A phenylalanine on a β-strand, just ahead of two glycines, offers a binder an aromatic ring beside accessible backbone. It belongs to the target, a MoaD/ThiS family protein from Actinomycetota.

Target sequence: MSRVSVRLFGGAAEAFGEAEAEVDGVTTLTGLADALGEADGRLREILEQCSFFVDGEHRKNLDATLPEECRVDVLPPFAGG

The starting binder is a helical miniprotein of 94 residues: MAKKKKKKKEVKELKKIIKKLLKELDKLYEKIVKLAGKNVEEKVEDRYFIIRQWAVEAKPSNLEQAVELLEDSIEWLKKTIKKIKKKKKKKEKQ

Folding the sequences together gives this model.
């Protein structure tokens, strides 16, 4: 289980209502995205299109196990959208 | 910390900072390409191209976030360059 410090960018931050969050008890980026989008279908759709960086490294496999503590940056495909 | 000073930054000033940061980011990536050639790692390419595009297309409401991303990426690329140079120096001694 992981302790994740999240930074949300652009439209993801707008839909979430904050640019930063702390999420505990997740094991994957898929789990993180589910936790972040739990209450808002618009955010869920945005998150499906985002790029995720774990400790600065782009992660293509969202089901890989996260480090016990990490930072995740969540970027929509364009800031211009 | 002076949170109120952050709120007084104008869009014009942030765009100027972003232009400078983009030039530095490009220079650092060019150095990596020269040093590593065909061996530029995909994670380095991904970090550069994704962050660069995001910052270029940032809306006025996202300019502070673009600055943060560019600054983090510049630091990350500088560390990458140091690692490549250290590897070259070690091989030269051997």
């Amino acid at each position: 289980m992981s302790r994740v410090s999240v930074r949300l960018f652009g439209g993801a931050a707008e839909a979430f209502g904050e640019a930063e969050a702390e999420v505990d008890g997740v094991t994957t980026l898929t789990g993180l995205a589910d936790a972040l989008g739990e209450a808002d279908g618009r955010l869920r759709e945005i998150l499906e299109q985002c790029s995720f960086f774990v400790d600065g490294e782009h992660r293509k496999n969202l089901d890989a196990t996260l480090p016990e503590e990490c930072r995740v940056d969540v970027l929509p495909p364009f800031a211009g959208g | 910390m002076a949170k109120k000073k952050k709120k007084k930054k104008e869009v014009k000033e942030l765009k100027k900072i972003i232009k400078k940061l983009l030039k530095e980011l490009d220079k650092l990536y060019e150095k990596i390409v020269k040093l590593a050639g065909k061996n530029v790692e995909e994670k380095v390419e991904d970090r550069y191209f994704i962050i660069r595009q995001w910052a270029v297309e940032a809306k006025p409401s996202n300019l502070e976030q673009a600055v943060e991303l560019l600054e983090d990426s510049i630091e990350w690329l500088k560390k990458t360059i140091k690692k490549i140079k250290k590897k070259k120096k070690k091989k030269e001694k051997q």

That phenylalanine is the target's F9, and binder residues W54, Q65 and L69 pack against it. Nearby, the binder's second helix lies over the target's F53 and H58. All structures and binding outcomes here are computed predictions, and none comes from an assay. Mutations always refer to the binder.

## Design 1: Q65I and E68R

The model suggests that Q65I with E68R leaves affinity far lower than at the start. In the third helix, Q65 hydrogen-bonds to the backbone of target L8 and G10, while E68 forms a salt bridge with target R7. Isoleucine's side chain cannot hydrogen-bond, and arginine sets like charges together. Either could explain why no reliable pose emerges.

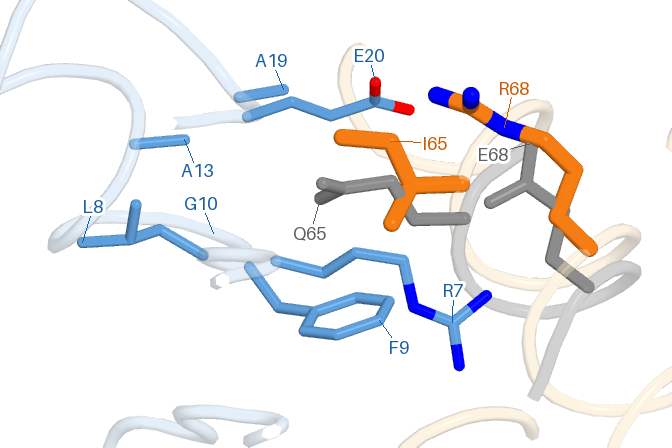
Q65I and E68R near target R7, L8, F9 and G10, with old side chains gray, new ones orange and target residues blue. In every panel, a dashed line is a polar contact in that particular model; only those that persist from model to model count as bonds in the text.

## Design 2: I50S and Q65M

Against the starting binder, I50S with Q65M is predicted to be much worse. I50, in the second helix, covers target F53 and H58, a task for which serine is probably too small and polar. Methionine lacks glutamine's hydrogen-bonding amide. The complex cannot be modelled with confidence.

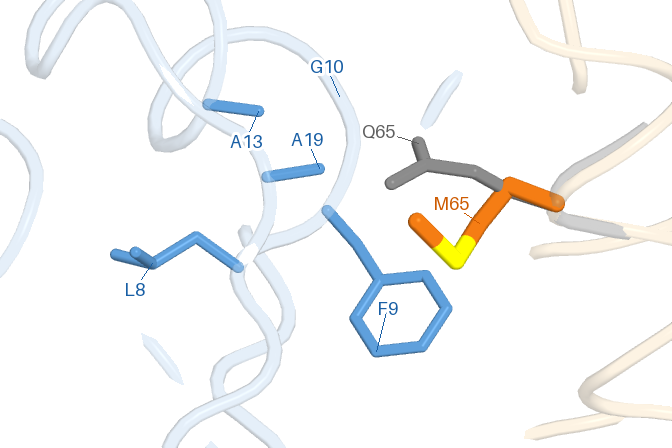
Q65M near target L8, F9 and G10, with the variant laid onto the earlier pose.

## Design 3: A2L and D72E

Applied to the starting binder, A2L and D72E yield tighter predicted binding. Position 2, in the N-terminal loop, has no steady contact before or after. E72 keeps the salt bridge to target R7, although it approaches the like-charged target D73. The contacts do not explain the gain. Both mutations are carried forward.

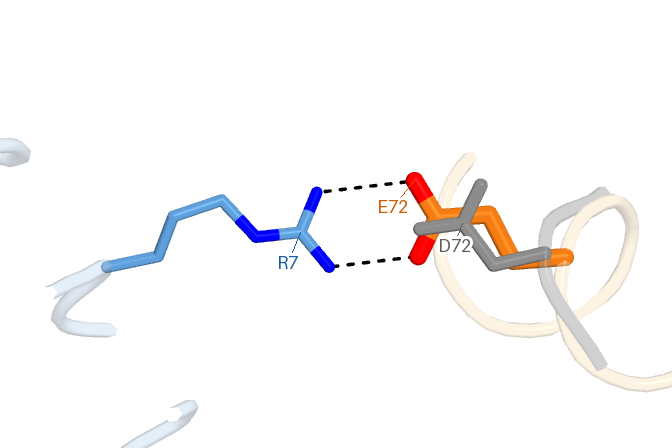
D72E beside target R7.

## Design 4: E42Q and S61K

With E42Q and S61K, the modelled grip is about as tight as that of the best design so far. Q42 gives up a salt bridge and only grazes target K60, while K61, in the loop after the second helix, turns a faint contact with target E14 into a salt bridge. The changes may cancel. Neither is kept.

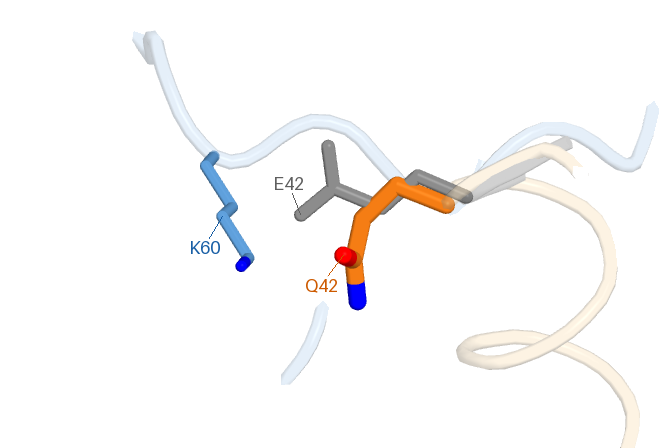
E42Q beside target K60.

## Design 5: R47I and L69T

The prediction marks R47I with L69T as strongly affinity-reducing. R47 lies against target F53 and G56 and hydrogen-bonds to the latter's backbone, which isoleucine's side chain cannot do. L69 rests on target F9 and L75, a nonpolar patch that probably suits the shorter, polar threonine less well. No dependable pose is found.

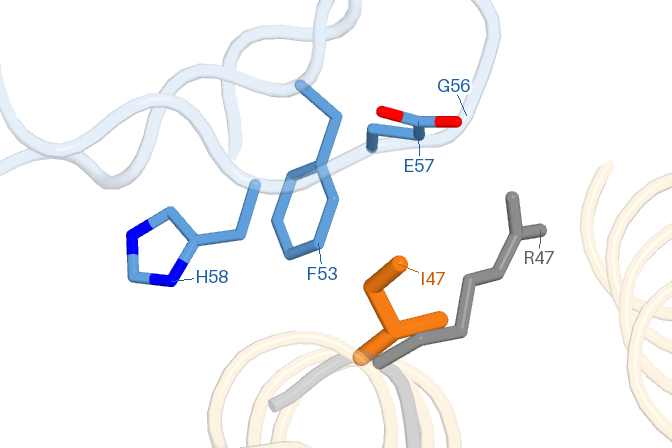
R47I near target F53, G56, E57 and H58.

## Design 6: K43V and R47L

For K43V with R47L, predicted binding deteriorates sharply. K43 packs against target E57 and pairs with its charge, while R47 reaches the neighboring target backbone. Both replacements are pure hydrocarbon, plausibly a poor match for these polar groups, and the binder's placement becomes uncertain.

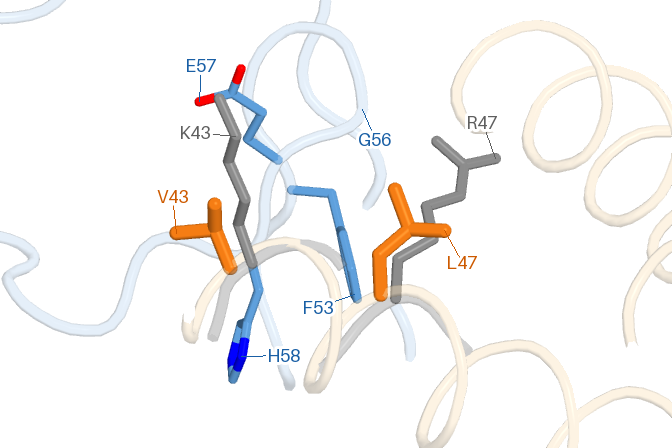
K43V and R47L near target F53, G56, E57 and H58.

## Design 7: K59G and N62Y

The model suggests that K59G with N62Y raises affinity above the best design so far. Both lie in the loop between the second and third helices. G59 gives up only a glancing contact with target E14. Where N62 brushed target G10, Y62 packs against G10 and E14 and hydrogen-bonds to E14.

A flat ring can lie close to glycine, so tyrosine is the likelier contributor, though it is not tested alone. Elsewhere, binder I50 gains target S51, while the D46 salt bridge to target K60 and the Q65 bond to target L8 disappear. Both mutations are retained.

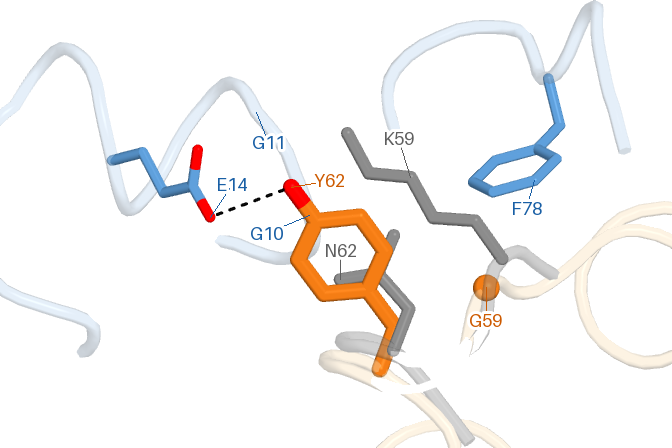
N62Y and K59G near target G10, G11, E14 and F78.

## Design 8: K43R and E72A

K43R with E72A is computed to bind far worse than the best design so far. R43 preserves the salt bridge to target E57, though not lysine's packing. A72 loses contact with the target altogether. Leaving target R7 without this polar partner may be the greater cost.

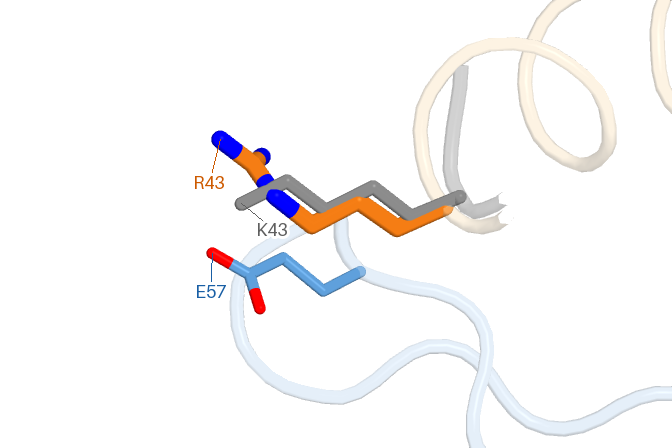
K43R beside target E57.

## Design 9: K43A, E68N, L69E and E72Y

Together, K43A, E68N, L69E and E72Y yield a much looser predicted binder. They remove the charges that paired with target E57 and R7, and replace the leucine on target F9 and L75 with a carboxylate, which is costly to bury. With no credible pose, the loss cannot be apportioned.

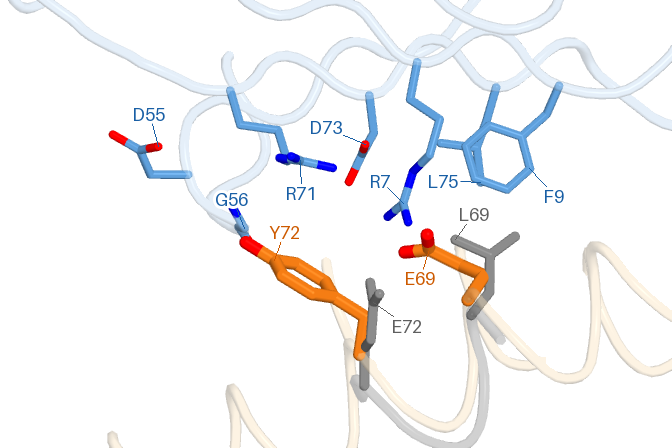
L69E and E72Y near target R7, F9, D73 and L75.

## Design 10: Q65M and L69V

The modelled grip of the Q65M and L69V variant is far looser than before. Both new residues still touch target F9, but M65 loses the hydrogen bond to target G10, and the shorter V69 no longer reaches target L75. Binder W54 also loses target G10. Nonpolar contact with F9 alone appears insufficient.

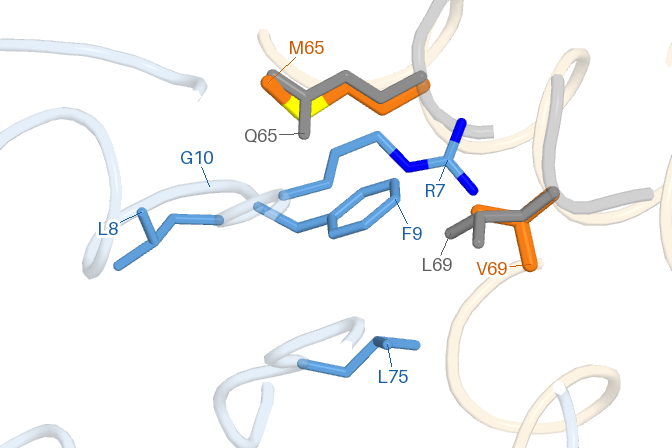
Q65M and L69V near target F9, G10 and L75.

## Design 11: D46Y and Y62W

D46Y with Y62W is classed as affinity-reducing in the prediction. Y46 still packs against target H58, but trades its hydrogen bond there for packing and a bond with target K60. W62 covers target G10 and E14 without tyrosine's hydrogen bond to E14. That loss may matter, even though binder Q65 regains its bond to target L8.

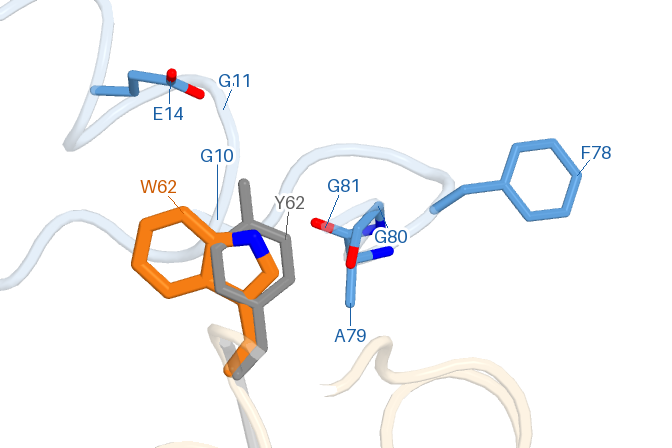
Y62W near target G10, E14 and A79 to G81.

## Design 12: R47T, Q53K, E57G and E72S

With R47T, Q53K, E57G and E72S, predicted binding improves. T47 stays on target F53 and hydrogen-bonds to the backbone of target H58 instead of G56. S72 replaces the salt bridge to target R7 with a hydrogen bond and takes a negative charge away from target D73. At both positions, a small hydroxyl side chain seems able to meet the polar need.

Binder position 53 has no steady contact either way, and G57 leaves target F78 to skim A79 and G80. Binder W76 gains target E57, while D46 loses its bond to target H58, and I50 and W54 lose target S51 and G10, respectively. All four mutations go forward, with none individually credited.

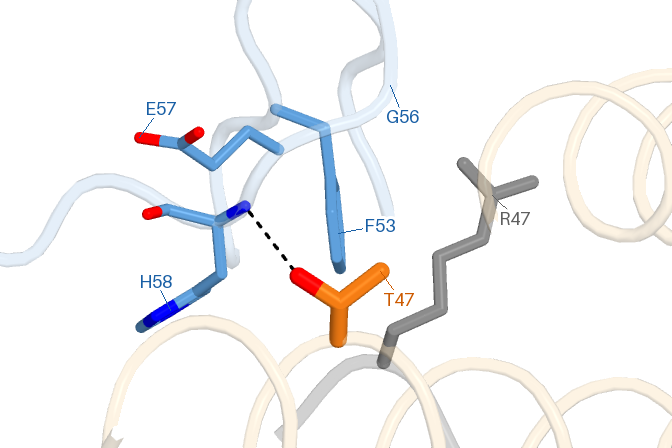
R47T near target F53, G56, E57 and H58.

## Design 13: V33E and W76Y

The model suggests that V33E with W76Y leaves affinity about where it was. Position 33, in the first helix, makes no steady contact in either form. Y76 covers target G56 and E57 as tryptophan does and adds a hydrogen bond to E57, while binder W54 gains target F78. Either ring seems acceptable, and the best design so far stands.

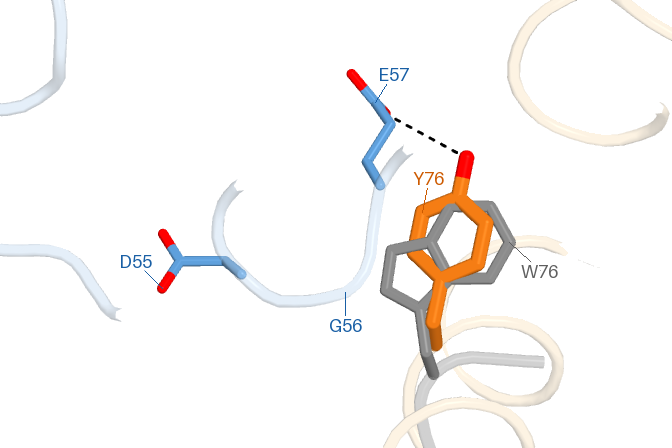
W76Y beside target D55, G56 and E57.

## Design 14: K3F and K6L

K3F with K6L is predicted to bind better than the best design so far. Neither lysine in this N-terminal loop had a steady contact, nor does L6. F3, however, packs against target A13 and E14, and binder L2 now settles on target A13, G17 and E18. The more hydrophobic terminus appears to extend the interface. Both mutations are kept.

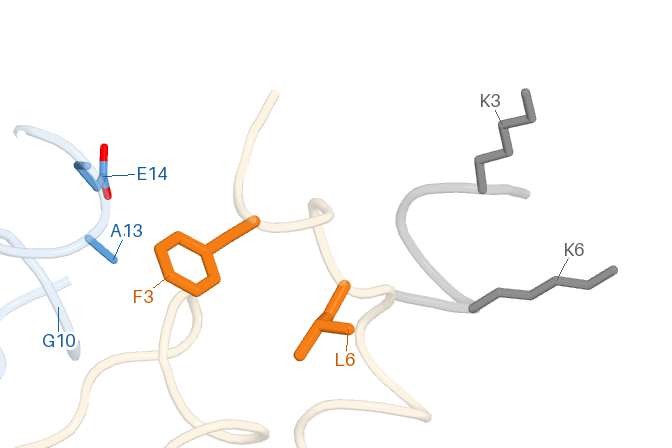
K3F near target G10, A13 and E14, with the old binder laid onto the new pose.

## Design 15: L2Y, W54Y, G57L and W76T

Applied to this binder, L2Y, W54Y, G57L and W76T yield far looser predicted binding. Y2 trades three target neighbors for target E14 alone. Y54 stays on target F9 and L75, but its hydrogen bond moves from the backbone of target P76 to that of G10. L57 only grazes target F78 and A79, and T76 keeps target G56 but loses E57. Binder S61 also releases target G81, suggesting that the target's tail is less well held.

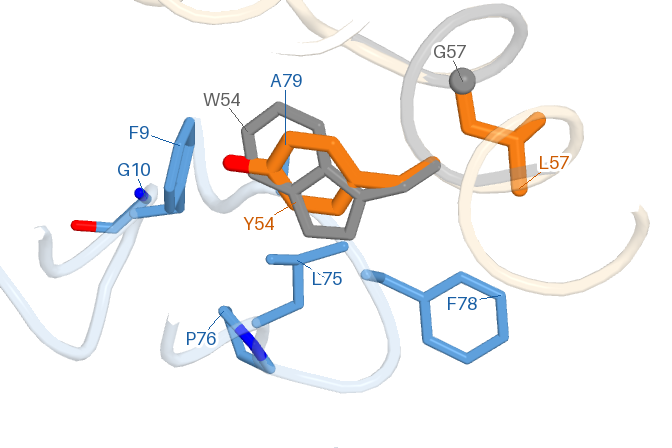
W54Y and G57L near target F9, G10, L75, P76, F78 and A79.

## Design 16: T47R and Y62D

With T47R and Y62D, the predicted grip is much looser than before. R47 resumes its bond to target G56, binder D46 regains polar contacts with target H58 and K60, and binder K53 reaches target F78. But Y62 had bonded to target E14 and packed against G10, E14 and A79 to G81, whereas D62 scarcely meets G10 and A79. Binder G59 and S61 lose their backbone bonds to target G80 and G81. Since earlier leading designs accommodate R47, losing tyrosine is the likelier cause.

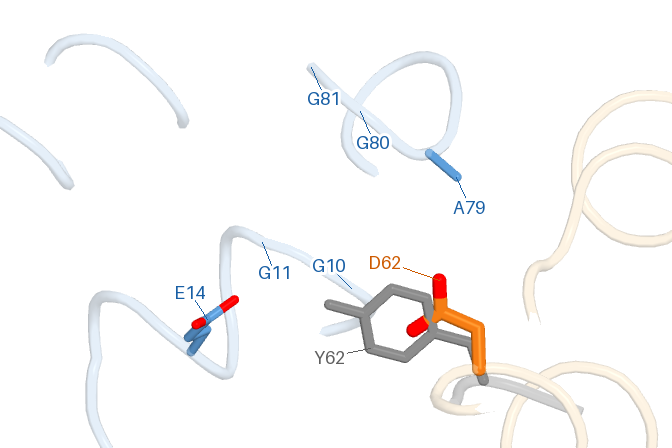
Y62D near target G10, E14 and A79 to G81.

## What the target asks of a binder

The best overall is design 14, predicted to bind far better than the start, with a confidently modelled interface. It carries A2L, K3F, K6L, R47T, Q53K, E57G, K59G, N62Y and D72S.

Final sequence: MLFKKLKKKEVKELKKIIKKLLKELDKLYEKIVKLAGKNVEEKVEDTYFIIRKWAVGAGPSYLEQAVELLESSIEWLKKTIKKIKKKKKKKEKQ

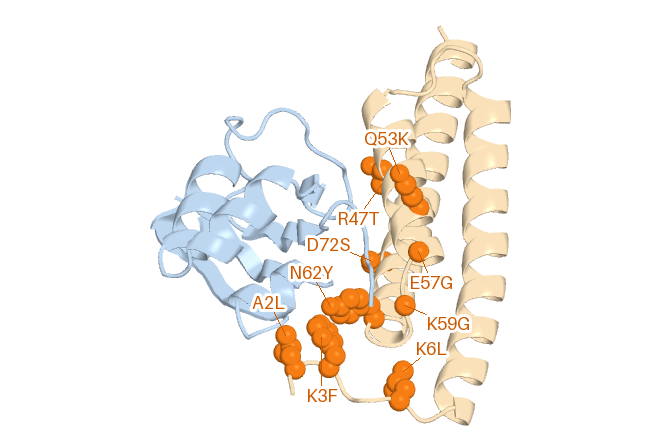
The final complex, with the target pale blue, the binder pale orange and side chains that differ from the start as orange spheres.

Mutations always came in groups, so individual preferences are inferences. The predictions favor a nonpolar core, with binder W54 and L69 on target F9 and L75, and I50 and I51 on target F53. Around it they favor polar partners: K43 for target E57, Q65 for the backbone of target L8 and G10, a backbone-bonding threonine or arginine at 47, and serine or an acid at 72 for target R7.

At the edges, they favor Y62 bridging target E14 and the C-terminal tail, with the backbone of binder G59 and S61 holding target G80 and G81. They also favor an aromatic ring at binder position 76 and hydrophobic L2 and F3 around target A13. They disfavor shortening or charging L69, shrinking I50, replacing Y62 with an acid, and putting nonpolar side chains at 43, 47, 65 or 72.